The target is a KEOPS complex subunit from a Candidatus Bathyarchaeota archaeon.

Target sequence: MEAEIKLEYGTSKEAKAVSEAISPDNIDAPAGLSIQTFYSRNTVTTIVRYGEDNVMTFLSTIDDVLRCVSTAEKALISAKKAEQIS

Starting antibody Fv, numbered sequentially along each chain: VH: QVQLVQSGAEVRKPGASVTVSCKTSGYISSLLYIVWVRQAPGQGLEWMGVIDYHNGDTYFAQKFKGRVTLTRDTSTSTVFMELSSLRSDDTAIYYCARWDLRESGGTTRIIMGFWGQGTLVTVSS VL: DIVMTQSPLSLPVTPGEAASISCRSSQSLLGILGLTFLDWYLQKPGQSPQLLIYLVSNRFTGVPHRFSGSGSGTEFTLKISRVEAEDVGVYYCMQRRSNLTFGQGTKVEIK

Predicted complex (target, then binder):
């Protein structure tokens, strides 16, 4: 099983910030599960691969990634607002 | 406006097969799974399997492998669950549910928030 | 499979009083990026299950604030701060960490 999550941002600086925020430094993935995140230009790509047949583990991992994305995007919005005020 | 409408009640004899349809309407997200869950009379909920609506891939609970077939017809937005080699303990209400991307609490999540009305399948000799 | 065990299985309540339902999993429901994959459903008499709480503590759209969820790892609790007549039905915890399994259900009824 494989999923590709592509996220588009207005600048490469935003894409880099989100990519670094959702890249796990110390992830201990279960056997057969891999998560890889990278950015190119304005695009962040996360690839989730799972070599086992447990679809719920696969879907739950995608949901975990989507939570990380949401958190990173909220932090990015807050940083932009603070810059505009200052 | 997301709805799942299931086919009507069915009666079968042991050894037969039954097919329940589930038609979904409303928004079709890029990630959509149709999950099948059953409930025997006076009993709890039991997962049977799931189909990826877009590519047709299927996954089953171990108990139902070999007896359940899931298919879909995207031109009619309909998923089909066939249960074969019926036994009397297959008498249950069969539900379909959408497992899809949803905005909830200001975030995009994968949740199972919409269920069909249920289809009673009675297996009696 | 991850076994989900609910307690109590029957919960008669007086309207306006609090109710508490426990759910225990045989394995941790913690995901690899920090989410915990435990949801709660209510099945009212004659109805399909309806989602109440997703990912331990998040209320689904339209769910009253008297419903709250908590827990971590293998132990989870659903609380109803003031039970109303419309809250009667069977409550299920469900895990989606590995396959999909439900607790046995807790029947909440007015005494």
């Amino acid at each position: 099983m494989e999923a590709e999550i592509k996220l588009e941002y207005g600048t490469s600086k935003e894409a880099k910030a989100v990519s670094e925020a959702i890249s796990p430094d110390n992830i201990d993935a279960p056997a057969g599960l891999s998560i890889q995140t990278f950015y190119s230009r304005n695009t962040v790509t996360t690839i989730v691969r799972y070599g086992e047949d447990n679809v719920m583990t696969f879907l739950s991992t995608i949901d975990d990634v989507l939570r990380c994305v949401s958190t990173a995007e909220k932090a990015l919005i807050s940083a932009k607002k603070a810059e505009q005020i200052s | 406006q997301v709805q799942l409408v299931q086919s009507g009640a069915e009666v079968r004899k042991p050894g037969a097969s039954v097919t329940v349809s589930c038609k979904t309407s409303g928004y079709i997200s890029s990630l959509l799974y149709i999950v099948w869950v059953r409930q025997a009379p006076g009993q709890g909920l039991e997962w049977m399997g799931v189909i990826d609506y877009h590519n047709g891939d299927t996954y089953f609970a171990q108990k139902f492998k070999g007896r359940v077939t899931l298919t879909r017809d995207t031109s009619t937005s309909t998923v089909f669950m066939e249960l074969s080699s019926l036994r009397s303990d297959d008498t249950a209400i069969y539900y379909c549910a959408r497992w899809d991307l949803r905005e909830s609490g200001g975030t995009t999540r994968i949740i199972m928030g919409f269920w069909g009305q249920g289809t009673l399948v009675t297996v009696s000799s | 499979d991850i076994v989900m065990t609910q307690s109590p299985l029957s919960l008669p309540v007086t309207p306006g009083e609090a109710a508490s339902i426990s759910c225990r999993s045989s394995q941790s429901l913690l995901g690899i990026l920090g989410l915990t994959f435990l949801d709660w459903y209510l099945q009212k008499p004659g109805q399909s299950p309806q989602l109440l709480i997703y990912l331990v503590s998040n209320r689904f759209t339209g769910v009253p604030h008297r419903f709250s969820g908590s827990g971590s790892g293998t132990e989870f609790t659903l609380k109803i701060s003031r039970v109303e007549a419309e809250d009667v039905g069977v409550y299920y915890c469900m895990q989606r960490r590995s396959n999909l399994t439900f607790g046995q259900g807790t029947k909440v009824e007015i005494k």

All structures here are computed, and each change in binding reflects how a structure prediction model scores that variant's interface, not a measurement.

## Design 1

Q: How does heavy T107Q compare with the starting design, our first reference?

A: It is predicted to be tolerated. This CDR-H3 threonine rests against target S70, while glutamine only grazes S70 and K74. Heavy L31 also loses target I62, yet the reference stands with no clear difference between them.

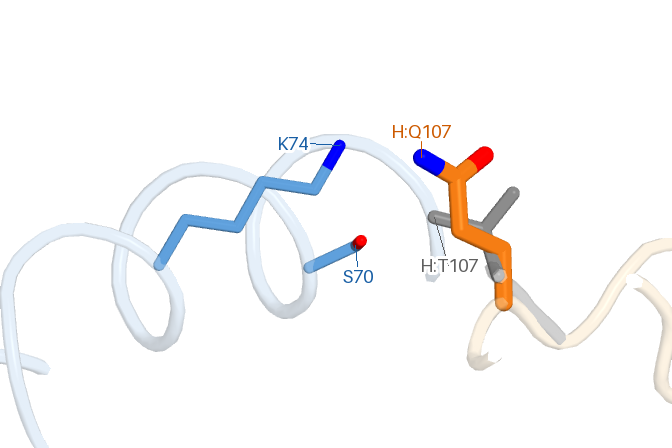
Heavy T107Q near target S70 and K74, with the old side chain gray, the new one orange and the target blue. These views use one predicted model apiece and draw its polar contacts as dashes; the text goes by what most predictions agree on, which may be fewer bonds.

## Design 2

Q: What comes of heavy T107N + light G34D + light F37R?

A: The calculation strongly disfavors it. No reliable complex emerges. In the reference's CDR-L1, light G34 hydrogen-bonds through its backbone to target D64, and light F37 covers target S60, D63 and D64. Aspartate beside that acidic pair may be repelled, but the swaps cannot be separated.

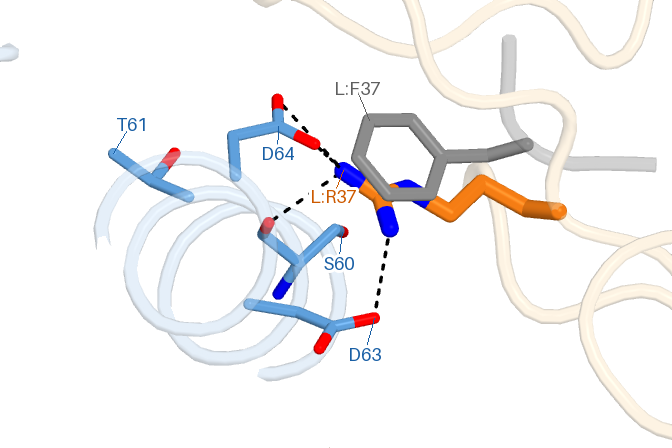
Light F37R with target S60, T61, D63 and D64.

## Design 3

Q: How does heavy L31Q + light L55Q + light L100Q fare?

A: It badly underperforms in silico, and its placement is uncertain. Heavy L31 (CDR-H1) had met target L59 and I62, light L100 (CDR-L3) target M56, and light L55 (CDR-L2) only the edge of target D63. Polar glutamines probably suit the two hydrophobic spots poorly.

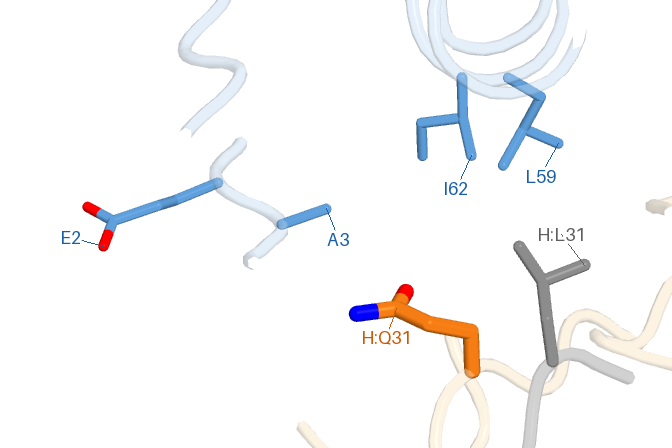
Heavy L31Q with target E2, A3, L59 and I62.

## Design 4

Q: What happens with light L33N + F37W + N99W?

A: The set is predicted to be very damaging, with no settled binding mode. Light L33 had nestled among target I27, I35, V65 and C68, a greasy site ill-suited to asparagine. Tryptophan could also crowd light position 37 or disturb the backbone bond from light N99 to target N54.

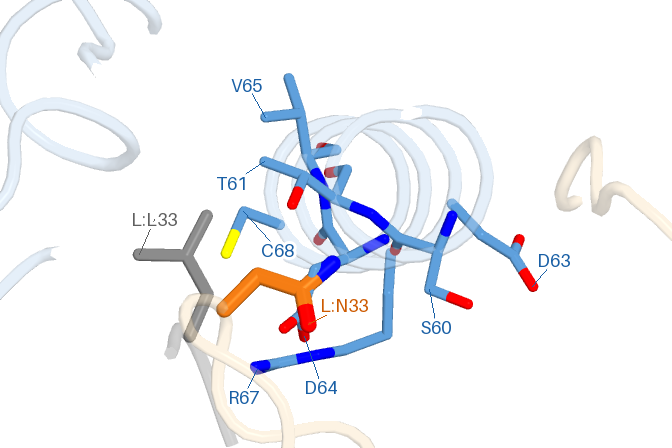
Light L33N, laid onto the earlier design's pose, near target D64, V65, R67 and C68.

## Design 5

Q: Where does heavy Y59L + heavy I110H + light G34K land?

A: It is far inferior by the score and cannot be placed reliably. Heavy Y59 (CDR-H2) had covered target M1 and V55, and heavy I110 target I62, D63 and L66. Losing those nonpolar contacts may matter, as may losing glycine's flexibility at light 34.

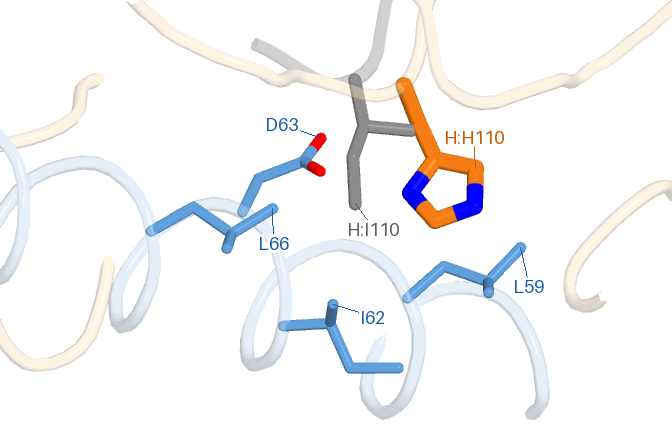
Heavy I110H with target L59, I62, D63 and L66.

## Design 6

Q: What does light L35P do?

A: It is predicted to be harmful. Leucine lies against target D63, D64 and R67 and makes a backbone hydrogen bond to D64. Proline has no backbone NH and restricts the loop, which may explain why the model cannot dock it convincingly.

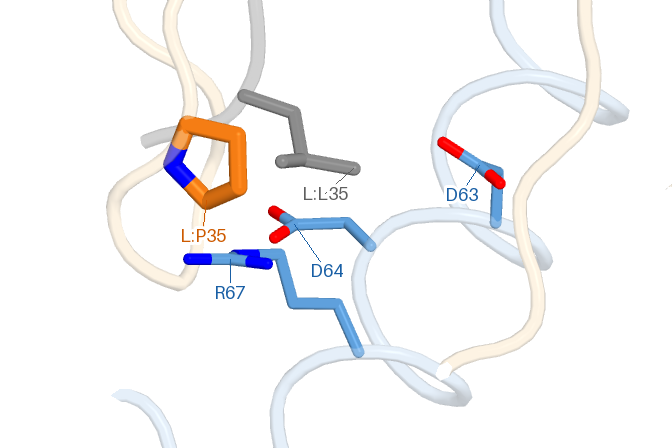
Light L35P with target D63, D64 and R67.

## Design 7

Q: How does light L35M fare?

A: The swap is predicted to be harmless. Methionine, flexible and close to leucine in size, keeps the contacts with target D63, D64 and R67 and the backbone bond. With nothing gained, the reference keeps leucine.

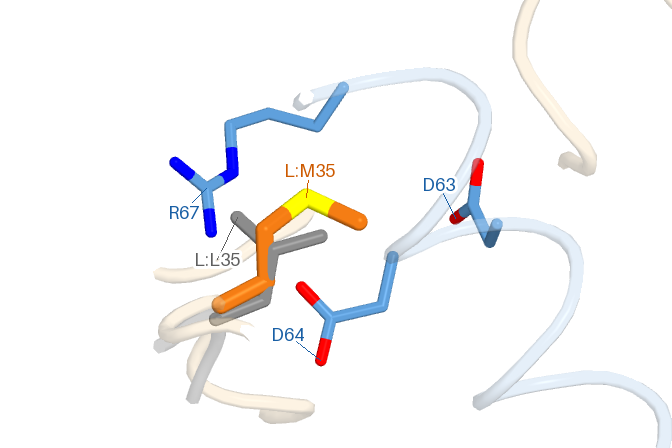
Light L35M beside target D63, D64 and R67.

## Design 8

Q: What comes of heavy D100E + heavy R109H + light I32V?

A: It outperforms the reference in silico and replaces it. Heavy H109 retains arginine's contact with target R67 and adds packing and a hydrogen bond to target D63. It may also ease repulsion between two arginines.

Light V32 keeps target P30, L33 and the backbone bond to D64 but loses I35. Heavy 100 has no steady contact in either form. Elsewhere, heavy T107 gains a hydrogen bond to target S70, and light L33 loses one to target R67. No single swap can claim the gain.

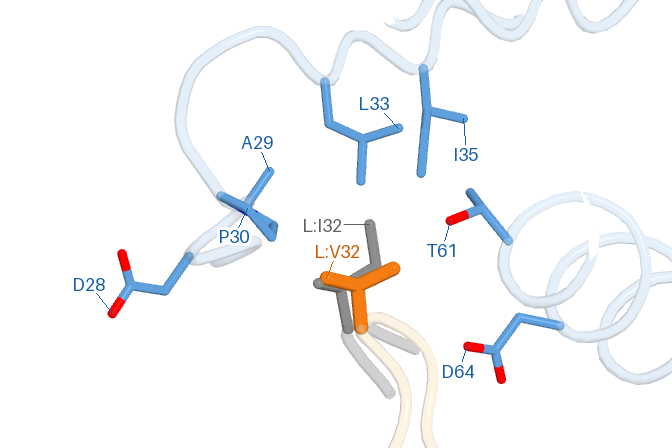
Light I32V near target P30, L33, I35 and D64.

## Design 9

Q: What happens with heavy W99N + light L35N + light N99Y?

A: This is predicted to be highly damaging, leaving no trustworthy structure. Heavy W99 had touched target M56 and L59, light L35 the D63, D64 and R67 patch, and light N99 target N54. Replacing two hydrophobic side chains with small amides is a plausible cause.

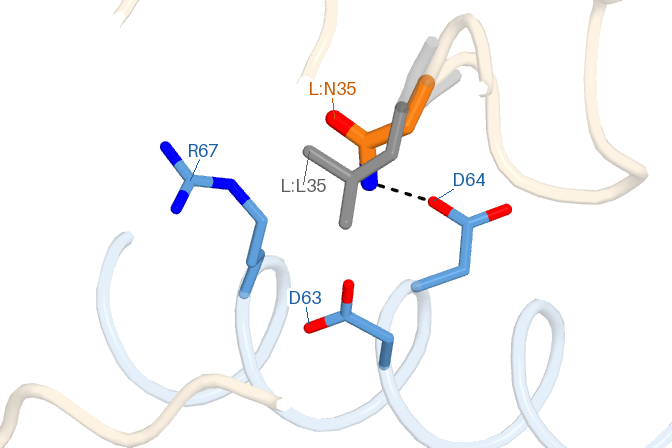
Light L35N with target D63, D64 and R67.

## Design 10

Q: How does heavy R102D compare?

A: The calculation is indifferent, and the reference stays. Neither residue makes steady target contact from this part of CDR-H3, which probably explains why reversing the charge matters little. Heavy W47 loses target M56 at no evident cost.

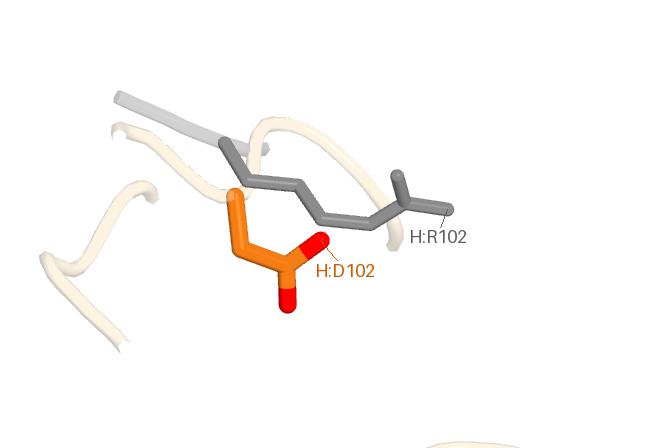
Heavy R102D, with no target residue close enough to draw.

## Design 11

Q: Where does heavy I110V + light L55I + light S98R land?

A: It is inferior by the score. The shorter heavy V110 still binds target D63 but no longer reaches L59 or I62. Light R98 trades serine's hydrogen bond to target N54 for glancing contacts, and heavy H109 loses its packing against target D63. Light 55 stays peripheral, so the other two swaps are likelier causes.

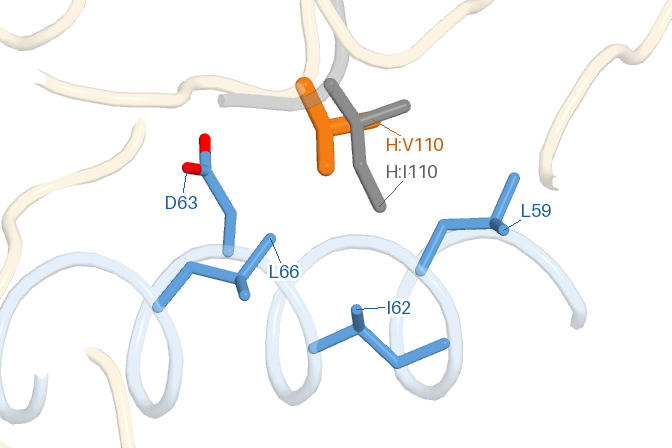
Heavy I110V with target L59, I62, D63 and L66.

## Design 12

Q: What does light L35Y do?

A: It is strongly disfavored by the calculation, and no dependable arrangement appears. Since leucine and methionine both fit against target D63, D64 and R67, a rigid ring is probably too bulky there.

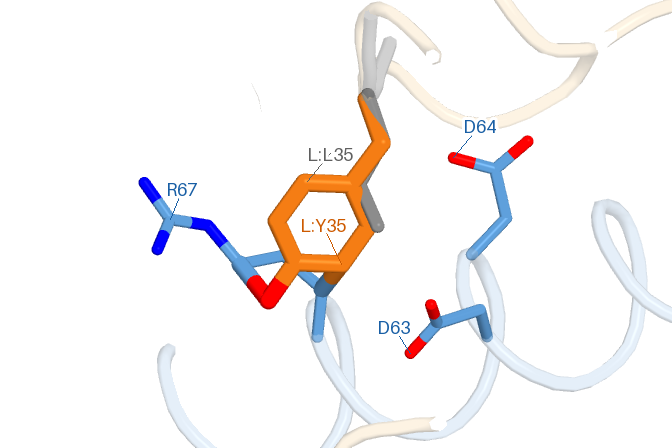
Light L35Y with target D63, D64 and R67.

## Design 13

Q: How does light F37Y fare?

A: It underperforms sharply in silico. Phenylalanine had lain over target S60, D63 and D64. An added hydroxyl may be costly to bury there, but with the docking uncertain, the contacts cannot settle the cause.

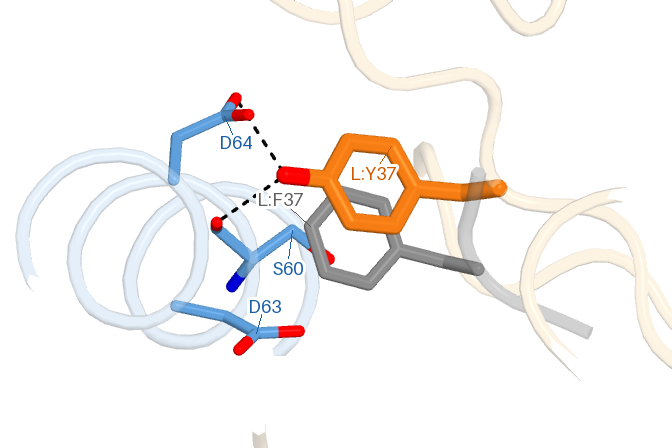
Light F37Y with target S60, D63 and D64.

## Design 14

Q: What happens with light V32I?

A: Restoring isoleucine is predicted to be tolerated, and the reference keeps valine. Isoleucine adds target I27, while light L33 regains its bond to target R67 but loses target P24 and I35. The tie suggests that design 8 owed its gain to one or both heavy swaps.

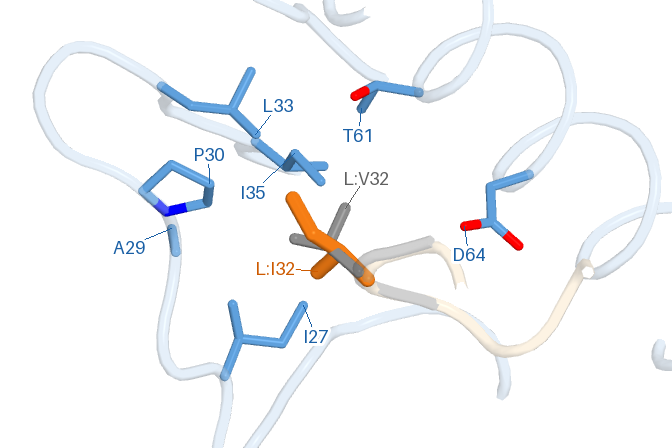
Light V32I near target I27, P30, L33 and D64.

## Design 15

Q: What does heavy W99M do?

A: It is predicted to be highly advantageous and becomes the reference. Methionine keeps target M56 but gives up tryptophan's contact with L59, and heavy W47 also loses M56. The contacts do not explain the gain, though a slimmer, flexible side chain may let the surfaces settle together better.

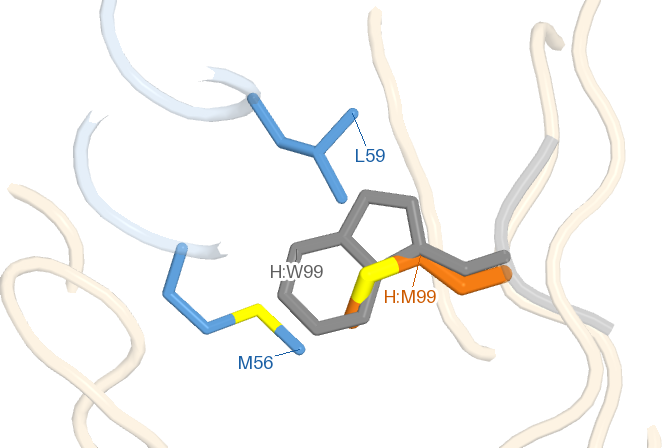
Heavy W99M with target M56 and L59.

## Design 16

Q: What comes of heavy V50R + G106S + T108S?

A: The trio is predicted to be very harmful and yields no credible complex. All three original residues only skim the target: heavy V50 at V55 and M56, heavy G106 at S70, and heavy T108 at D63 and L66. A long, charged arginine beside the hydrophobic pair is a suspect, though a reshaped CDR-H3 is also possible.

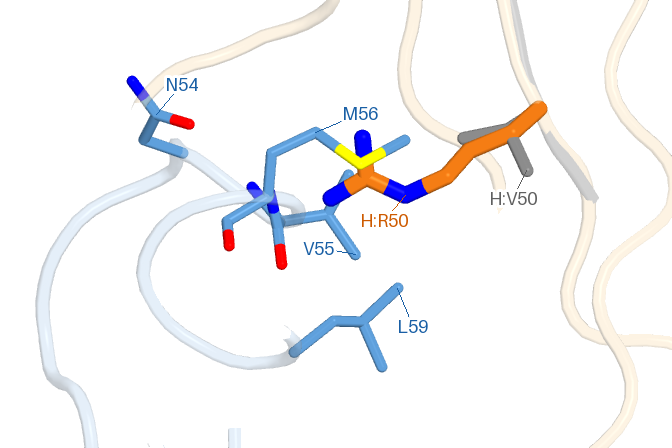
Heavy V50R, laid onto the earlier design's pose, with target N54, V55, M56 and L59.

## Design 17

Q: How does light L55N compare?

A: It is level by the score, so the reference holds. Both residues merely brush target D63. Heavy H109 loses its contacts with target D63 and R67, suggesting that they are not essential here.

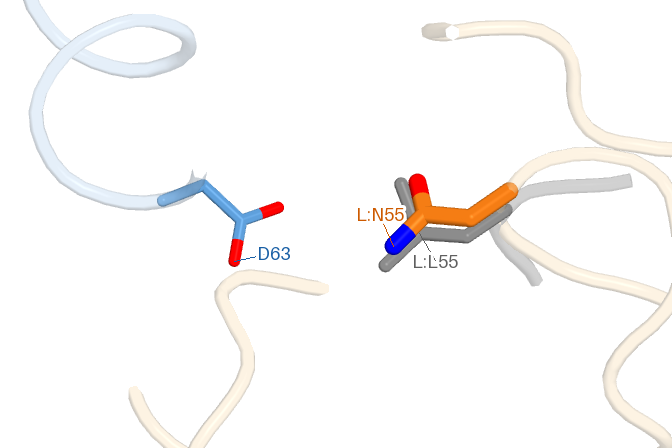
Light L55N beside target D63.

## Design 18

Q: Where does light V32I + L33G + F37Y land?

A: The calculation disfavors it. Light I32 shifts from target A29 and L33 toward I27 and D64. Light G33 makes backbone bonds but vacates the hydrophobic site at target I27, I35, V65 and C68, a likely cost. Light Y37 does fit this time, hydrogen-bonding to target S60 and D64, though it was disfavored alone. Heavy T107 also loses target S70, and heavy H109 loses R67.

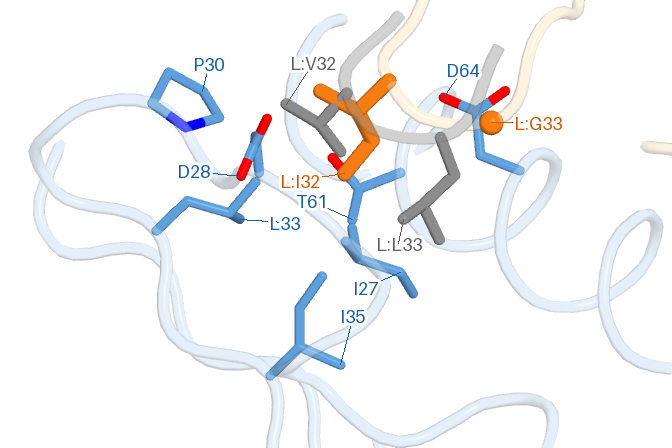
Light V32I + L33G near target I27, P30, L33, I35 and D64.

## The final reference

Design 15 is the best overall and is far superior to the start by the score. It carries heavy W99M + D100E + R109H and light I32V.

Final sequence: VH: QVQLVQSGAEVRKPGASVTVSCKTSGYISSLLYIVWVRQAPGQGLEWMGVIDYHNGDTYFAQKFKGRVTLTRDTSTSTVFMELSSLRSDDTAIYYCARMELRESGGTTHIIMGFWGQGTLVTVSS VL: DIVMTQSPLSLPVTPGEAASISCRSSQSLLGVLGLTFLDWYLQKPGQSPQLLIYLVSNRFTGVPHRFSGSGSGTEFTLKISRVEAEDVGVYYCMQRRSNLTFGQGTKVEIK

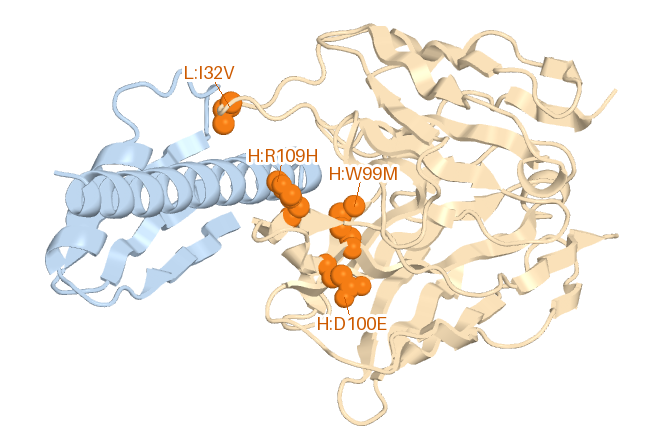
The final complex, with the target pale blue, the binder pale orange and the side chains that differ from the start as orange spheres.

## What this target wants

The predictions favor a binder that grips the target's helical stretch from V55 to S70. Light residues 32 to 35 all offer backbone hydrogen bonds to target D64. Around them, the preferred side chains are valine or isoleucine at light 32, leucine at 33, glycine at 34, leucine or methionine at 35 and phenylalanine at 37.

Target V55, M56, L59 and I62 appear to want nonpolar partners, supplied by heavy L31, Y33, Y59, M99 and I110 and light L100. Methionine in place of tryptophan at heavy 99 is the one gain traced to a single swap. Polar contacts complete the modelled interface: salt bridges from light R96 to target D63 and heavy K65 to target D53, and hydrogen bonds from light 97 to 99 to target T57 and N54. Heavy 102, heavy 107 and light 55 each tolerate the one swap tried alone.

The calculation argues against proline or tyrosine at light 35 and tyrosine at light 37. Less certainly, because those swaps came in groups, it also disfavors shrinking light L33 or heavy I110, charging light 34, and putting polar side chains against the hydrophobic patches.